# Changing a nanobody's interface with a Micromonospora flavin reductase-like protein

The starting design was a 126-residue nanobody, modelled against a loop and nearby helices of a flavin reductase-like domain-containing protein from Micromonospora.

Target sequence: MTQRHAPLKPLWVCTADLLNWPCENAKLELVADYEHDRRHLAVDLTALMRQATDDLTRLYSEPPDPAEMHIRFLGWLRSVRNV

Starting nanobody: QVQLVETGGGLVQPGGSLRLSCTASGFSIYRAHMRWVRQAPGKGLEWLSGIAKLIDHKTYADSVKGRFTISRDNAKNTLYLQMNSLQPDDTAVYFCAAALYNYGTGYYPDDQYQYWGQGTQVTVSS

The predicted pose of the binder on its target:
């Protein structure tokens, strides 16, 4: 139960469950990690989204849909309480 | 054209072992994220184990760690689940599933793992 839900780069699936990162458990870990630095959560996730977009473009030889990546990495932040 | 077929299920006594096979056609299992799930009578789907595309990164649910081992043989295009120390609670239909792409926003296996086999029954009883 202590396994971190980290991104498996360059595939960007979760190391623990192989769902697209961030998975639901990764989101919980991120909120806890940024409890005292919530302004930087969106900034850091934006940087990770850009890295993931680059990695996935190289891996599949085509860019992922930008709207889907935005929803995946940033869209869930609107529903996080106290963020 | 894409197909996954599970084999190797059957009846086994408690403490016994089985090896399940999942043979793919229409794509290379090396290029897909692969997983095993099961469905016990009257229950929902339970994720058991997965193996990432392109690399040998394996994952296991806590309920099966140390007893089950996922592997694949890319030359035979076949995924395996070695199941040891089986108990009656392991009785279920076992499925393999594949994800060829990992784009999108889905939270659940059905959104990301769109190719599934028909399942194979495993029954553990005296």
């Amino acid at each position: 139960m202590t396994q971190r839900h980290a991104p498996l780069k360059p595939l960007w699936v979760c190391t623990a469950d192989l769902l697209n990162w961030p998975c639901e458990n990764a989101k919980l870990e991120l909120v806890a990690d940024y409890e005292h630095d919530r302004r930087h959560l969106a900034v850091d996730l934006t940087a990770l989204m850009r890295q993931a977009t680059d990695d996935l473009t190289r891996l599949y030889s085509e860019p992922p849909d930008p709207a889907e990546m935005h929803i995946r990495f940033l869209g869930w932040l609107r529903s996080v309480r106290n963020v | 054209q894409v197909q996954l077929v599970e084999t190797g299920g059957g009846l086994v006594q408690p403490g016994g072992s089985l090896r399940l096979s999942c043979t793919a056609s229409g794509f290379s299992i090396y290029r897909a994220h692969m997983r095993w799930v099961r469905q016990a009578p009257g229950k929902g789907l339970e994720w058991l184990s997965g193996i990432a595309k392109l690399i040998d990164h394996k994952t296991y649910a806590d309920s099966v760690k140390g007893r089950f081992t996922i592997s694949r043989d890319n030359a035979k295009n076949t995924l395996y689940l070695q199941m040891n120390s089986l108990q009656p609670d392991d009785t279920a239909v076992y499925f393999c599933a594949a994800a060829l792409y990992n784009y999108g926003t889905g939270y659940y296996p059905d959104d990301q793992y769109q190719y599934w086999g028909q399942g194979t029954q495993v029954t553990v009883s005296s």

The binder's CDR1 and CDR2 lay along the target loop from Leu8 to Leu18, with framework Trp47 against target Asp17. CDR3 covered target Leu19 and Asn20 and reached the helical Tyr60 and Arg72. Numbering is sequential along each chain, not by an antibody scheme.

All structures and verdicts here come from computed predictions of the interface, not from measurements. Each design was compared with its parent, the best design up to that point.

## Design 1: His33→Phe + His57→Tyr

Binder His33 rested on target Leu11 and Val13, while His57 touched target Leu8 and Thr15 and hydrogen-bonded to the latter's backbone. What followed from changing them to Phe and Tyr was enhanced predicted binding, and this became the parent.

Both new rings kept those contacts, and Tyr57 added target Leu18. Elsewhere, binder Tyr113 gained target Leu19 and binder Ile55 lost target Leu8. Larger, less polar rings plausibly suit this leucine-rich loop, though neither change was tested alone.

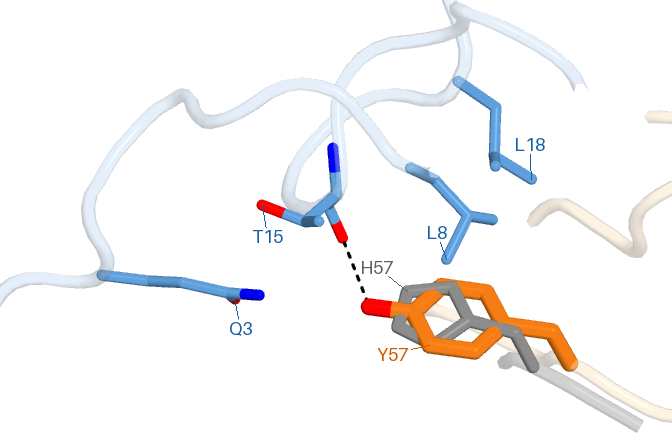
His57→Tyr beside target Leu8, Thr15 and Leu18, with the old side chain gray, the new one orange and target residues blue. Here and below, any dashes link polar atoms that lie close in one sampled model; the discussion ignores those that don't recur across predictions.

## Design 2: Phe33→Tyr + Tyr107→Gln

Binder Phe33 sat on target Leu11 and Val13; Tyr107 met target Ile71 and Trp76, bonding to the latter's backbone. Probably, the two changes left the binder holding less tightly in the model, so the parent stayed.

No reliable pose emerged. A hydroxyl at 33 may be awkward among hydrocarbons, but losing the ring at 107 could equally be responsible.

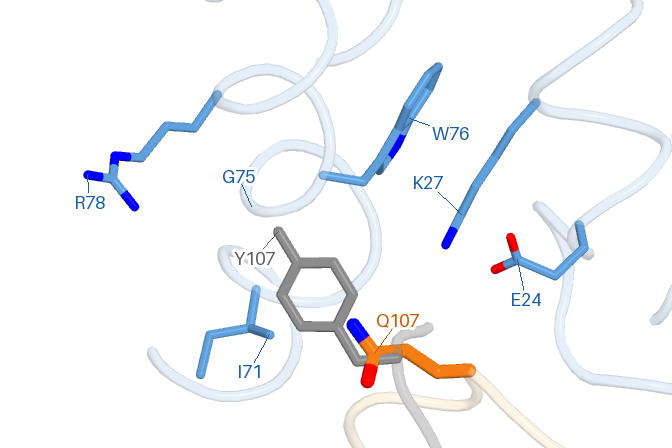
Tyr107→Gln with target Ile71, Trp76 and their neighbours.

## Design 3: Asn102→Ser + Pro109→Ala

Binder Asn102 hydrogen-bonded to target Leu11, Tyr60 and Arg72 and leaned on that tyrosine; Pro109 lay against target Leu19. Binding-wise, the variant was predicted to be improved, and both changes were carried forward.

Ser102 kept the hydrogen bonds without the packing, and Ala109 only grazed target Leu19. Serine may satisfy the same partners with less crowding, or removing proline may have relaxed CDR3.

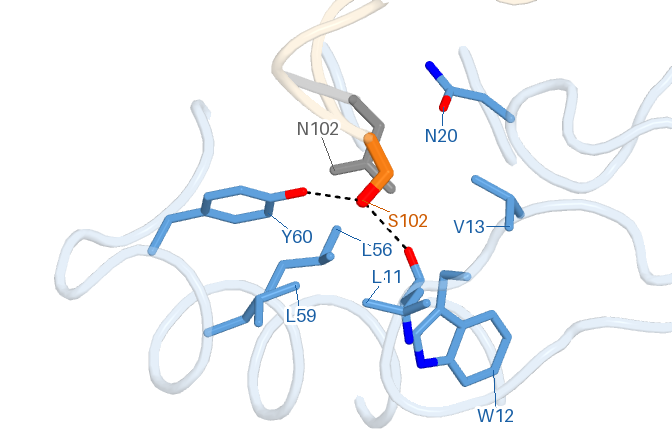
Asn102→Ser among target Leu11, Val13, Asn20 and Tyr60.

## Design 4: Leu100→Ala

Binder Leu100, which only brushed target Tyr60, was cut back to alanine. The computed outcome for binding was a steep decline, and the change was dropped.

The binder could no longer be placed with confidence. So slight a contact does not explain this; perhaps the leucine braces CDR3 itself.

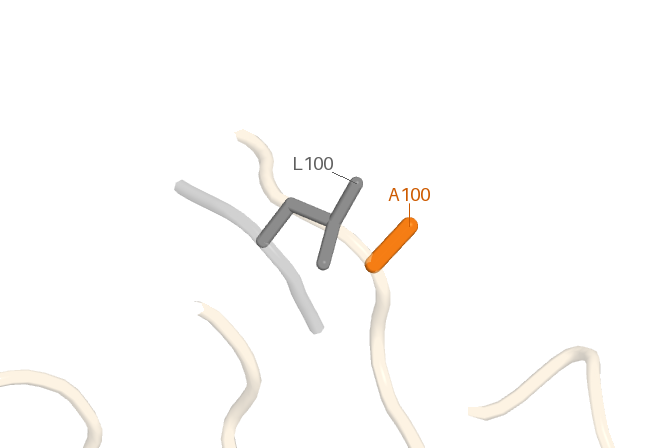
Leu100→Ala, with no target residue near enough to draw.

## Design 5: Leu54→Val + Tyr57→Arg

Binder Leu54 hardly reached target Leu59, whereas Tyr57 spanned target Leu8, Thr15 and Leu18. Changing them to Val and Arg brought severe impairment of predicted binding, and the parent stood.

There was no dependable pose. I suspect the charge placed between target leucines, although the valine may have contributed.

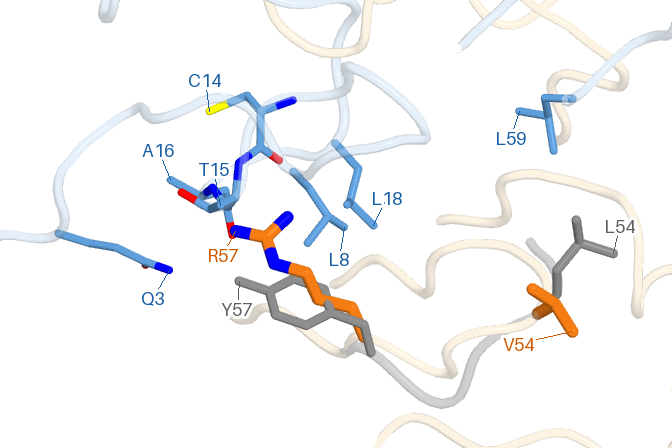
Leu54→Val + Tyr57→Arg laid onto the parent's pose, near target Leu8, Thr15, Leu18 and Leu59.

## Design 6: Phe33→Asn + Tyr107→Pro

Binder Phe33 covered target Leu11 and Val13, while Tyr107 by now only skimmed several target residues between Leu19 and Lys27. The pair probably left the binder attached far less tightly, by prediction, and was discarded.

Asn33 merely grazed target Val13 and Leu18, as Pro107 did target Glu24. Binder Ser102 and Gln112 lost bonds to the backbone of target Leu11 and Leu18, respectively. Lost hydrophobic cover or a proline-constrained CDR3 could account for this.

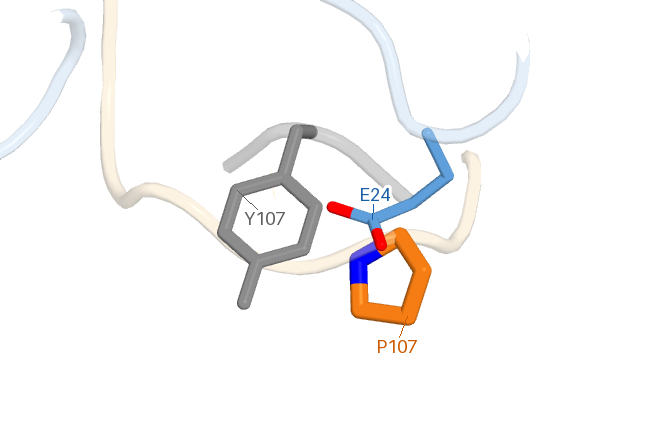
Tyr107→Pro near target Glu24, with the parent laid onto the new pose.

## Design 7: Ser102→Ile + Tyr113→Lys

Binder Ser102 bonded to target Leu11, Tyr60 and Arg72; Tyr113 bonded to the target's Leu18 backbone and rested on its Leu19. For predicted binding, this variant was badly impaired, and it was set aside.

Its placement was uncertain. Isoleucine brings bulk without a hydroxyl, and lysine trades a ring for a charge, so either could have disrupted the fit.

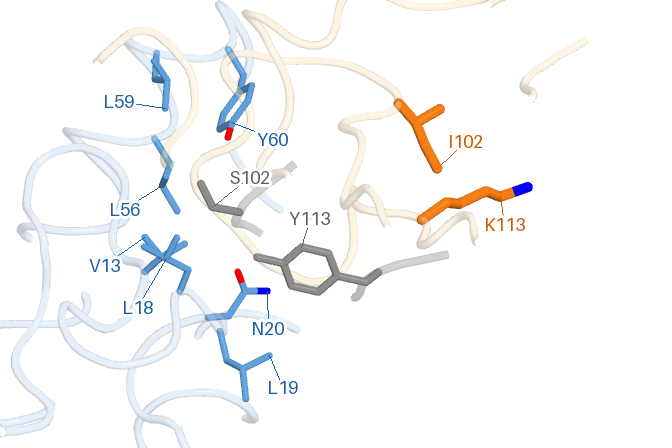
Ser102→Ile + Tyr113→Lys laid onto the parent's pose, with target Leu18, Leu19 and Tyr60.

## Design 8: Thr105→Gly

Binder Thr105, which lay against target Glu68, was changed to glycine. The outcome for modelled binding was an improvement, giving a new parent.

Gly105 made no lasting target contact, so its contacts do not explain the gain. Glycine may let CDR3 turn more comfortably.

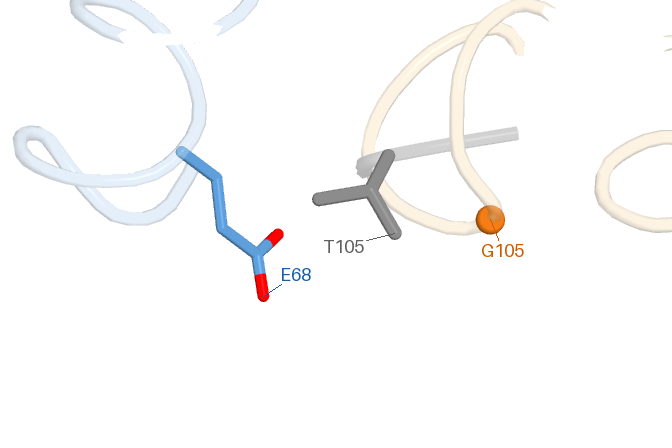
Thr105→Gly beside target Glu68.

## Design 9: Ile55→Leu + Tyr101→Trp

Binder Ile55 touched target Leu11, and Tyr101 touched target Tyr60. What followed from Leu and Trp at these positions was a large loss of predicted binding; neither was kept.

Both retained their partners, but binder Arg35 and Thr59 lost their bonds to the backbone of target Asp17 and Ala16. The altered shapes may have nudged the binder out of register.

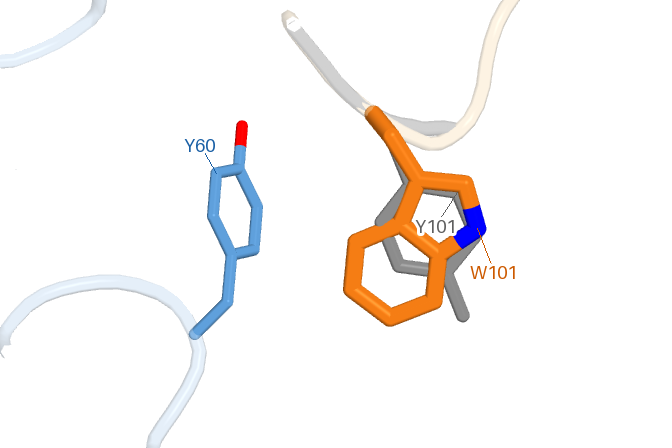
Tyr101→Trp against target Tyr60.

## Design 10: Lys53→Pro + Ala109→Pro

Binder Lys53 lay on target Leu11, and in this parent Ala109 lay on target Leu19. The prolines were predicted to leave the binder gripping far less tightly, and the parent remained.

Pro53 still met target Leu11, but Pro109 had no steady partner, and binder Ser102 lost its bonds to target Tyr60. Earlier parents carried Pro109, so I suspect distortion of CDR2 by Pro53, though it was not isolated.

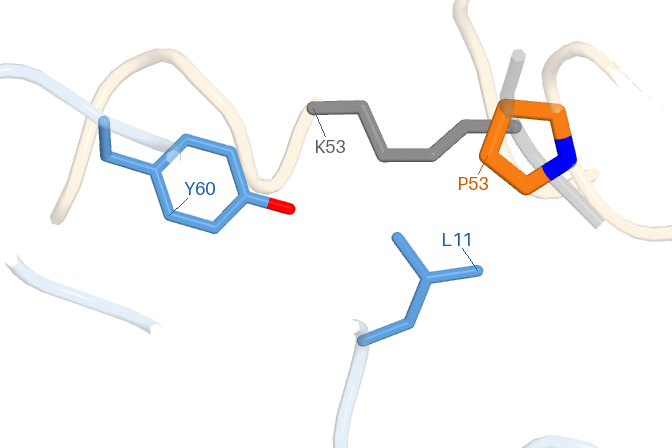
Lys53→Pro with target Leu11 and Tyr60.

## Design 11: Thr59→Ser

Binder Thr59 bonded to the target's Ala16 backbone and nestled against its Ala16 and Leu18. Binding-wise, the serine variant was heavily impaired in the prediction and was not retained.

Ser59 only brushed target Leu8 and Leu18, and the pose shifted. Binder Lys53 and Ile55 left target Leu11, Ile55 moved to target Leu59 and Tyr60, and binder Arg35 lost its bond to target Asp17. Threonine's methyl probably both fills space and orients the hydroxyl.

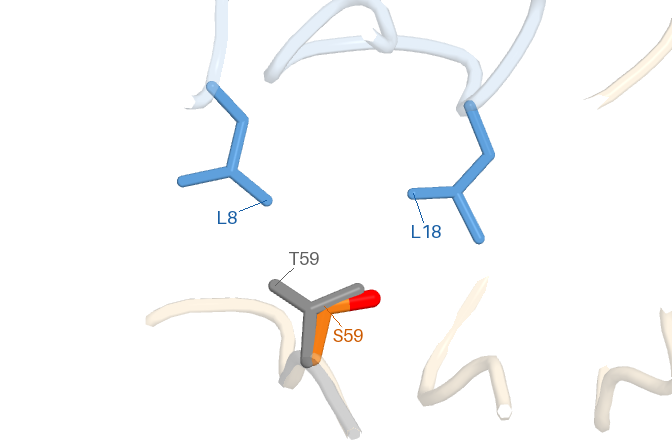
Thr59→Ser near target Leu8 and Leu18, with the parent laid onto the new pose.

## Design 12: Ile51→Val + Tyr113→Val

Valines replaced binder Ile51, which scarcely met target Leu18, and Tyr113, which engaged the target's Leu18 backbone and Leu19. The computed outcome for binding was a sharp decline, so both were dropped.

Val113 had no stable contact. Binder Arg35 gained a bond to target Leu18, but binder Trp47, Tyr57 and Thr59 all lost interactions. Losing tyrosine's reach and hydroxyl seems the likelier cause, without excluding position 51.

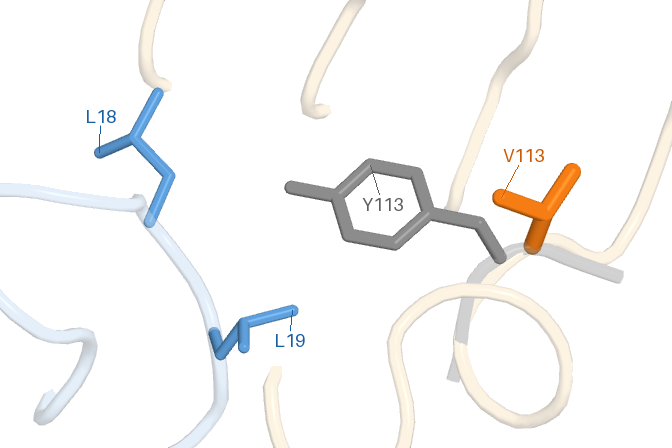
Tyr113→Val beside target Leu18 and Leu19.

## Design 13: Phe33→Arg

Binder Phe33, seated on target Leu11 and Val13, became arginine. Severe impairment of expected binding followed, and phenylalanine stayed.

No convincing pose was found. This hydrophobic patch presumably cannot compensate for burying a charge.

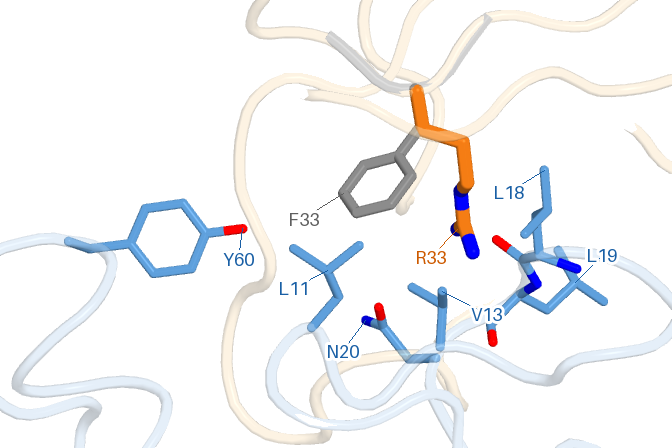
Phe33→Arg laid onto the parent's pose, near target Leu11, Val13 and Leu18.

## Design 14: Tyr57→Gln

Binder Tyr57 lay across target Leu8, Thr15 and Leu18, bonding to the threonine's backbone. Probably, glutamine left the modelled binder holding much less tightly, and it was rejected.

The pose was unresolved. Glutamine can hydrogen-bond but lacks a ring, suggesting that the broad aromatic face matters here.

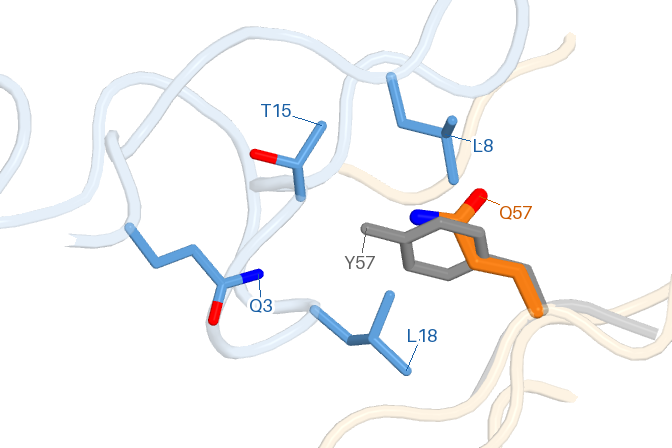
Tyr57→Gln laid onto the parent's pose, among target Leu8, Thr15 and Leu18.

## Design 15: Phe33→Met + Gly104→Val

Binder Phe33 contacted target Leu11 and Val13, and the Gly104 backbone bonded to target Asn20. In predicted binding, the variant was greatly impaired, leaving the parent in place.

Met33 met target Val13 and Leu18, Val104 lost the bond, and binder Arg35, Trp47 and Tyr101 lost their contacts, although CDR2 gained some. A flexible chain may substitute poorly for the ring, or valine may strain CDR3.

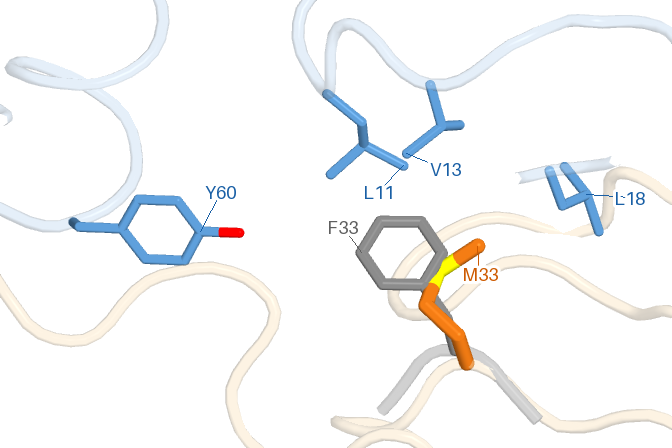
Phe33→Met with target Leu11, Val13, Leu18 and Tyr60.

## Design 16: Phe33→His + Tyr101→Asn

Binder Phe33, on target Leu11 and Val13, reverted to histidine, while Tyr101, on target Tyr60, became asparagine. The outcome was a large predicted decline in binding, and neither went forward.

His33 kept its partners, but Asn101 disengaged. Binder Ser102 lost its bonds to target Leu11 and Tyr60, while binder Lys53 gained one to that tyrosine. Tyr101 may help position its neighbour, though the reversion could also have cost something.

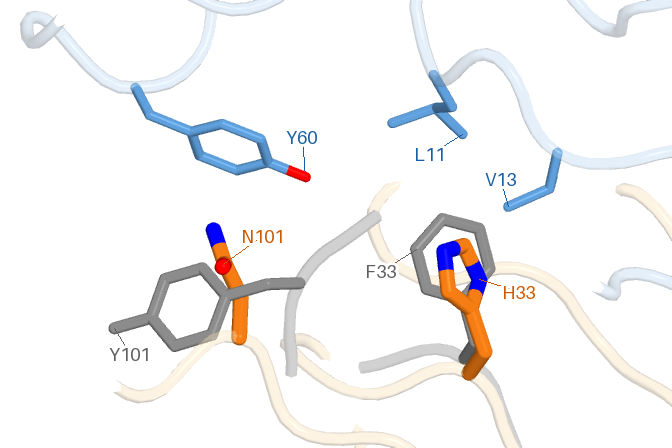
Phe33→His + Tyr101→Asn with target Leu11, Val13 and Tyr60.

## Design 17: Thr59→Asn + Tyr103→Phe

Binder Thr59 held target Ala16 and Leu18; Tyr103 rested on target Tyr60 and Pro64 and bonded to target Glu62. What followed from the changes was strongly impaired computed binding, so the parent was kept.

No trustworthy pose resulted. Asparagine lacks threonine's methyl and phenylalanine lacks tyrosine's hydroxyl, and either loss might matter.

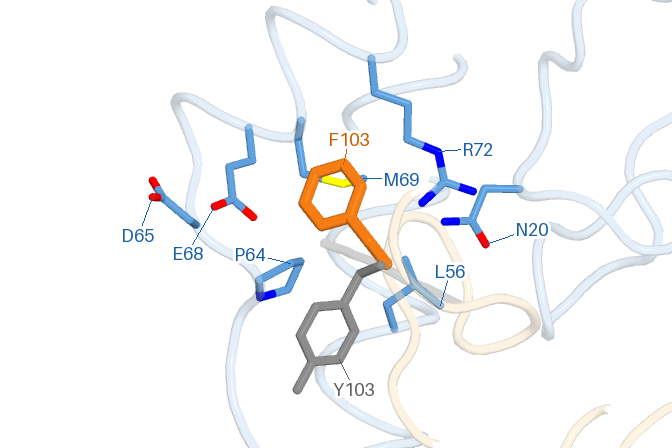
Tyr103→Phe laid onto the parent's pose, near target Pro64, Glu68 and Arg72.

## Design 18: Leu100→Glu + Tyr101→Leu

Binder Leu100 grazed target Tyr60, and Tyr101 pressed against it. By prediction, the changes left the binder attached far less tightly, and they were discarded.

Both contacts persisted and binder Tyr103 gained target Leu56, so the contacts do not explain the loss. A charge at 100 or a missing ring at 101 may have unsettled CDR3.

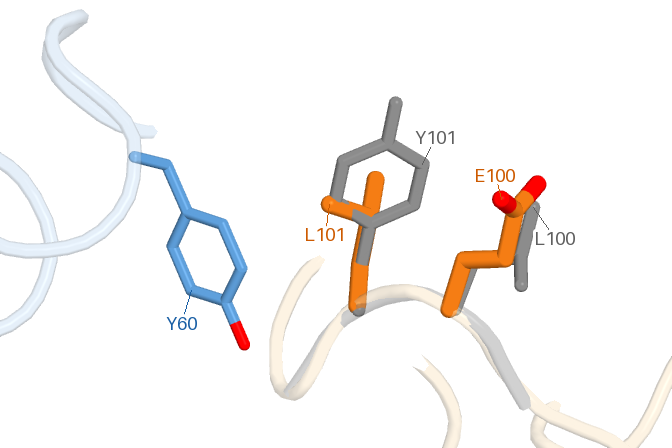
Leu100→Glu + Tyr101→Leu beside target Tyr60.

## The resulting nanobody

Design 8 was the best overall, carrying His33→Phe + His57→Tyr + Asn102→Ser + Thr105→Gly + Pro109→Ala. Its interface was confidently modelled, and its predicted binding was far better than the starting design's.

Final sequence: QVQLVETGGGLVQPGGSLRLSCTASGFSIYRAFMRWVRQAPGKGLEWLSGIAKLIDYKTYADSVKGRFTISRDNAKNTLYLQMNSLQPDDTAVYFCAAALYSYGGGYYADDQYQYWGQGTQVTVSS

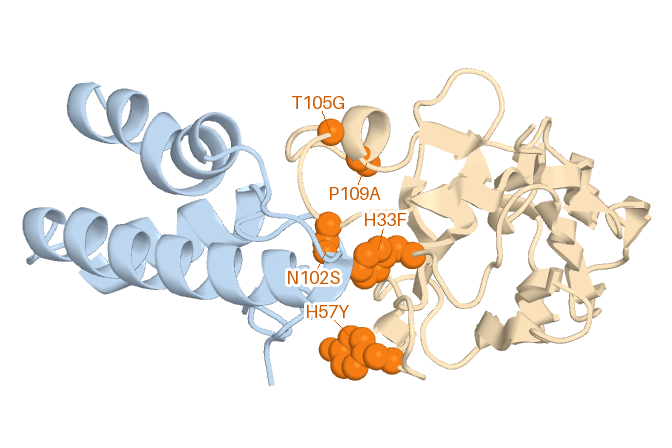
The final complex, with the target pale blue, the binder pale orange and side chains that differ from the start as orange spheres.

## What this target wants

Along the target's Leu8–Asn20 loop, the predictions favored hydrophobic cover together with hydrogen bonds to the backbone. On the binder, that meant Phe33 over target Leu11 and Val13, Tyr57 between target Leu8 and Leu18, and Thr59 with both its methyl and hydroxyl. Binder Arg35, Gln112 and Tyr113 supplied further bonds to that backbone.

Around target Tyr60, they favored a small hydrogen-bonding residue, Ser102, flanked by Tyr101 and Tyr103, although this evidence came from paired changes. Binder Leu100 and Gly105 mattered despite little or no contact, probably through loop shape.

The predictions argued most directly against arginine at binder position 33, glutamine at 57, and trimming Thr59 or Leu100. Less certainly, they discouraged proline at 53 or 107, branched hydrophobic side chains at 102 or 104, and replacing Tyr101 or Tyr113.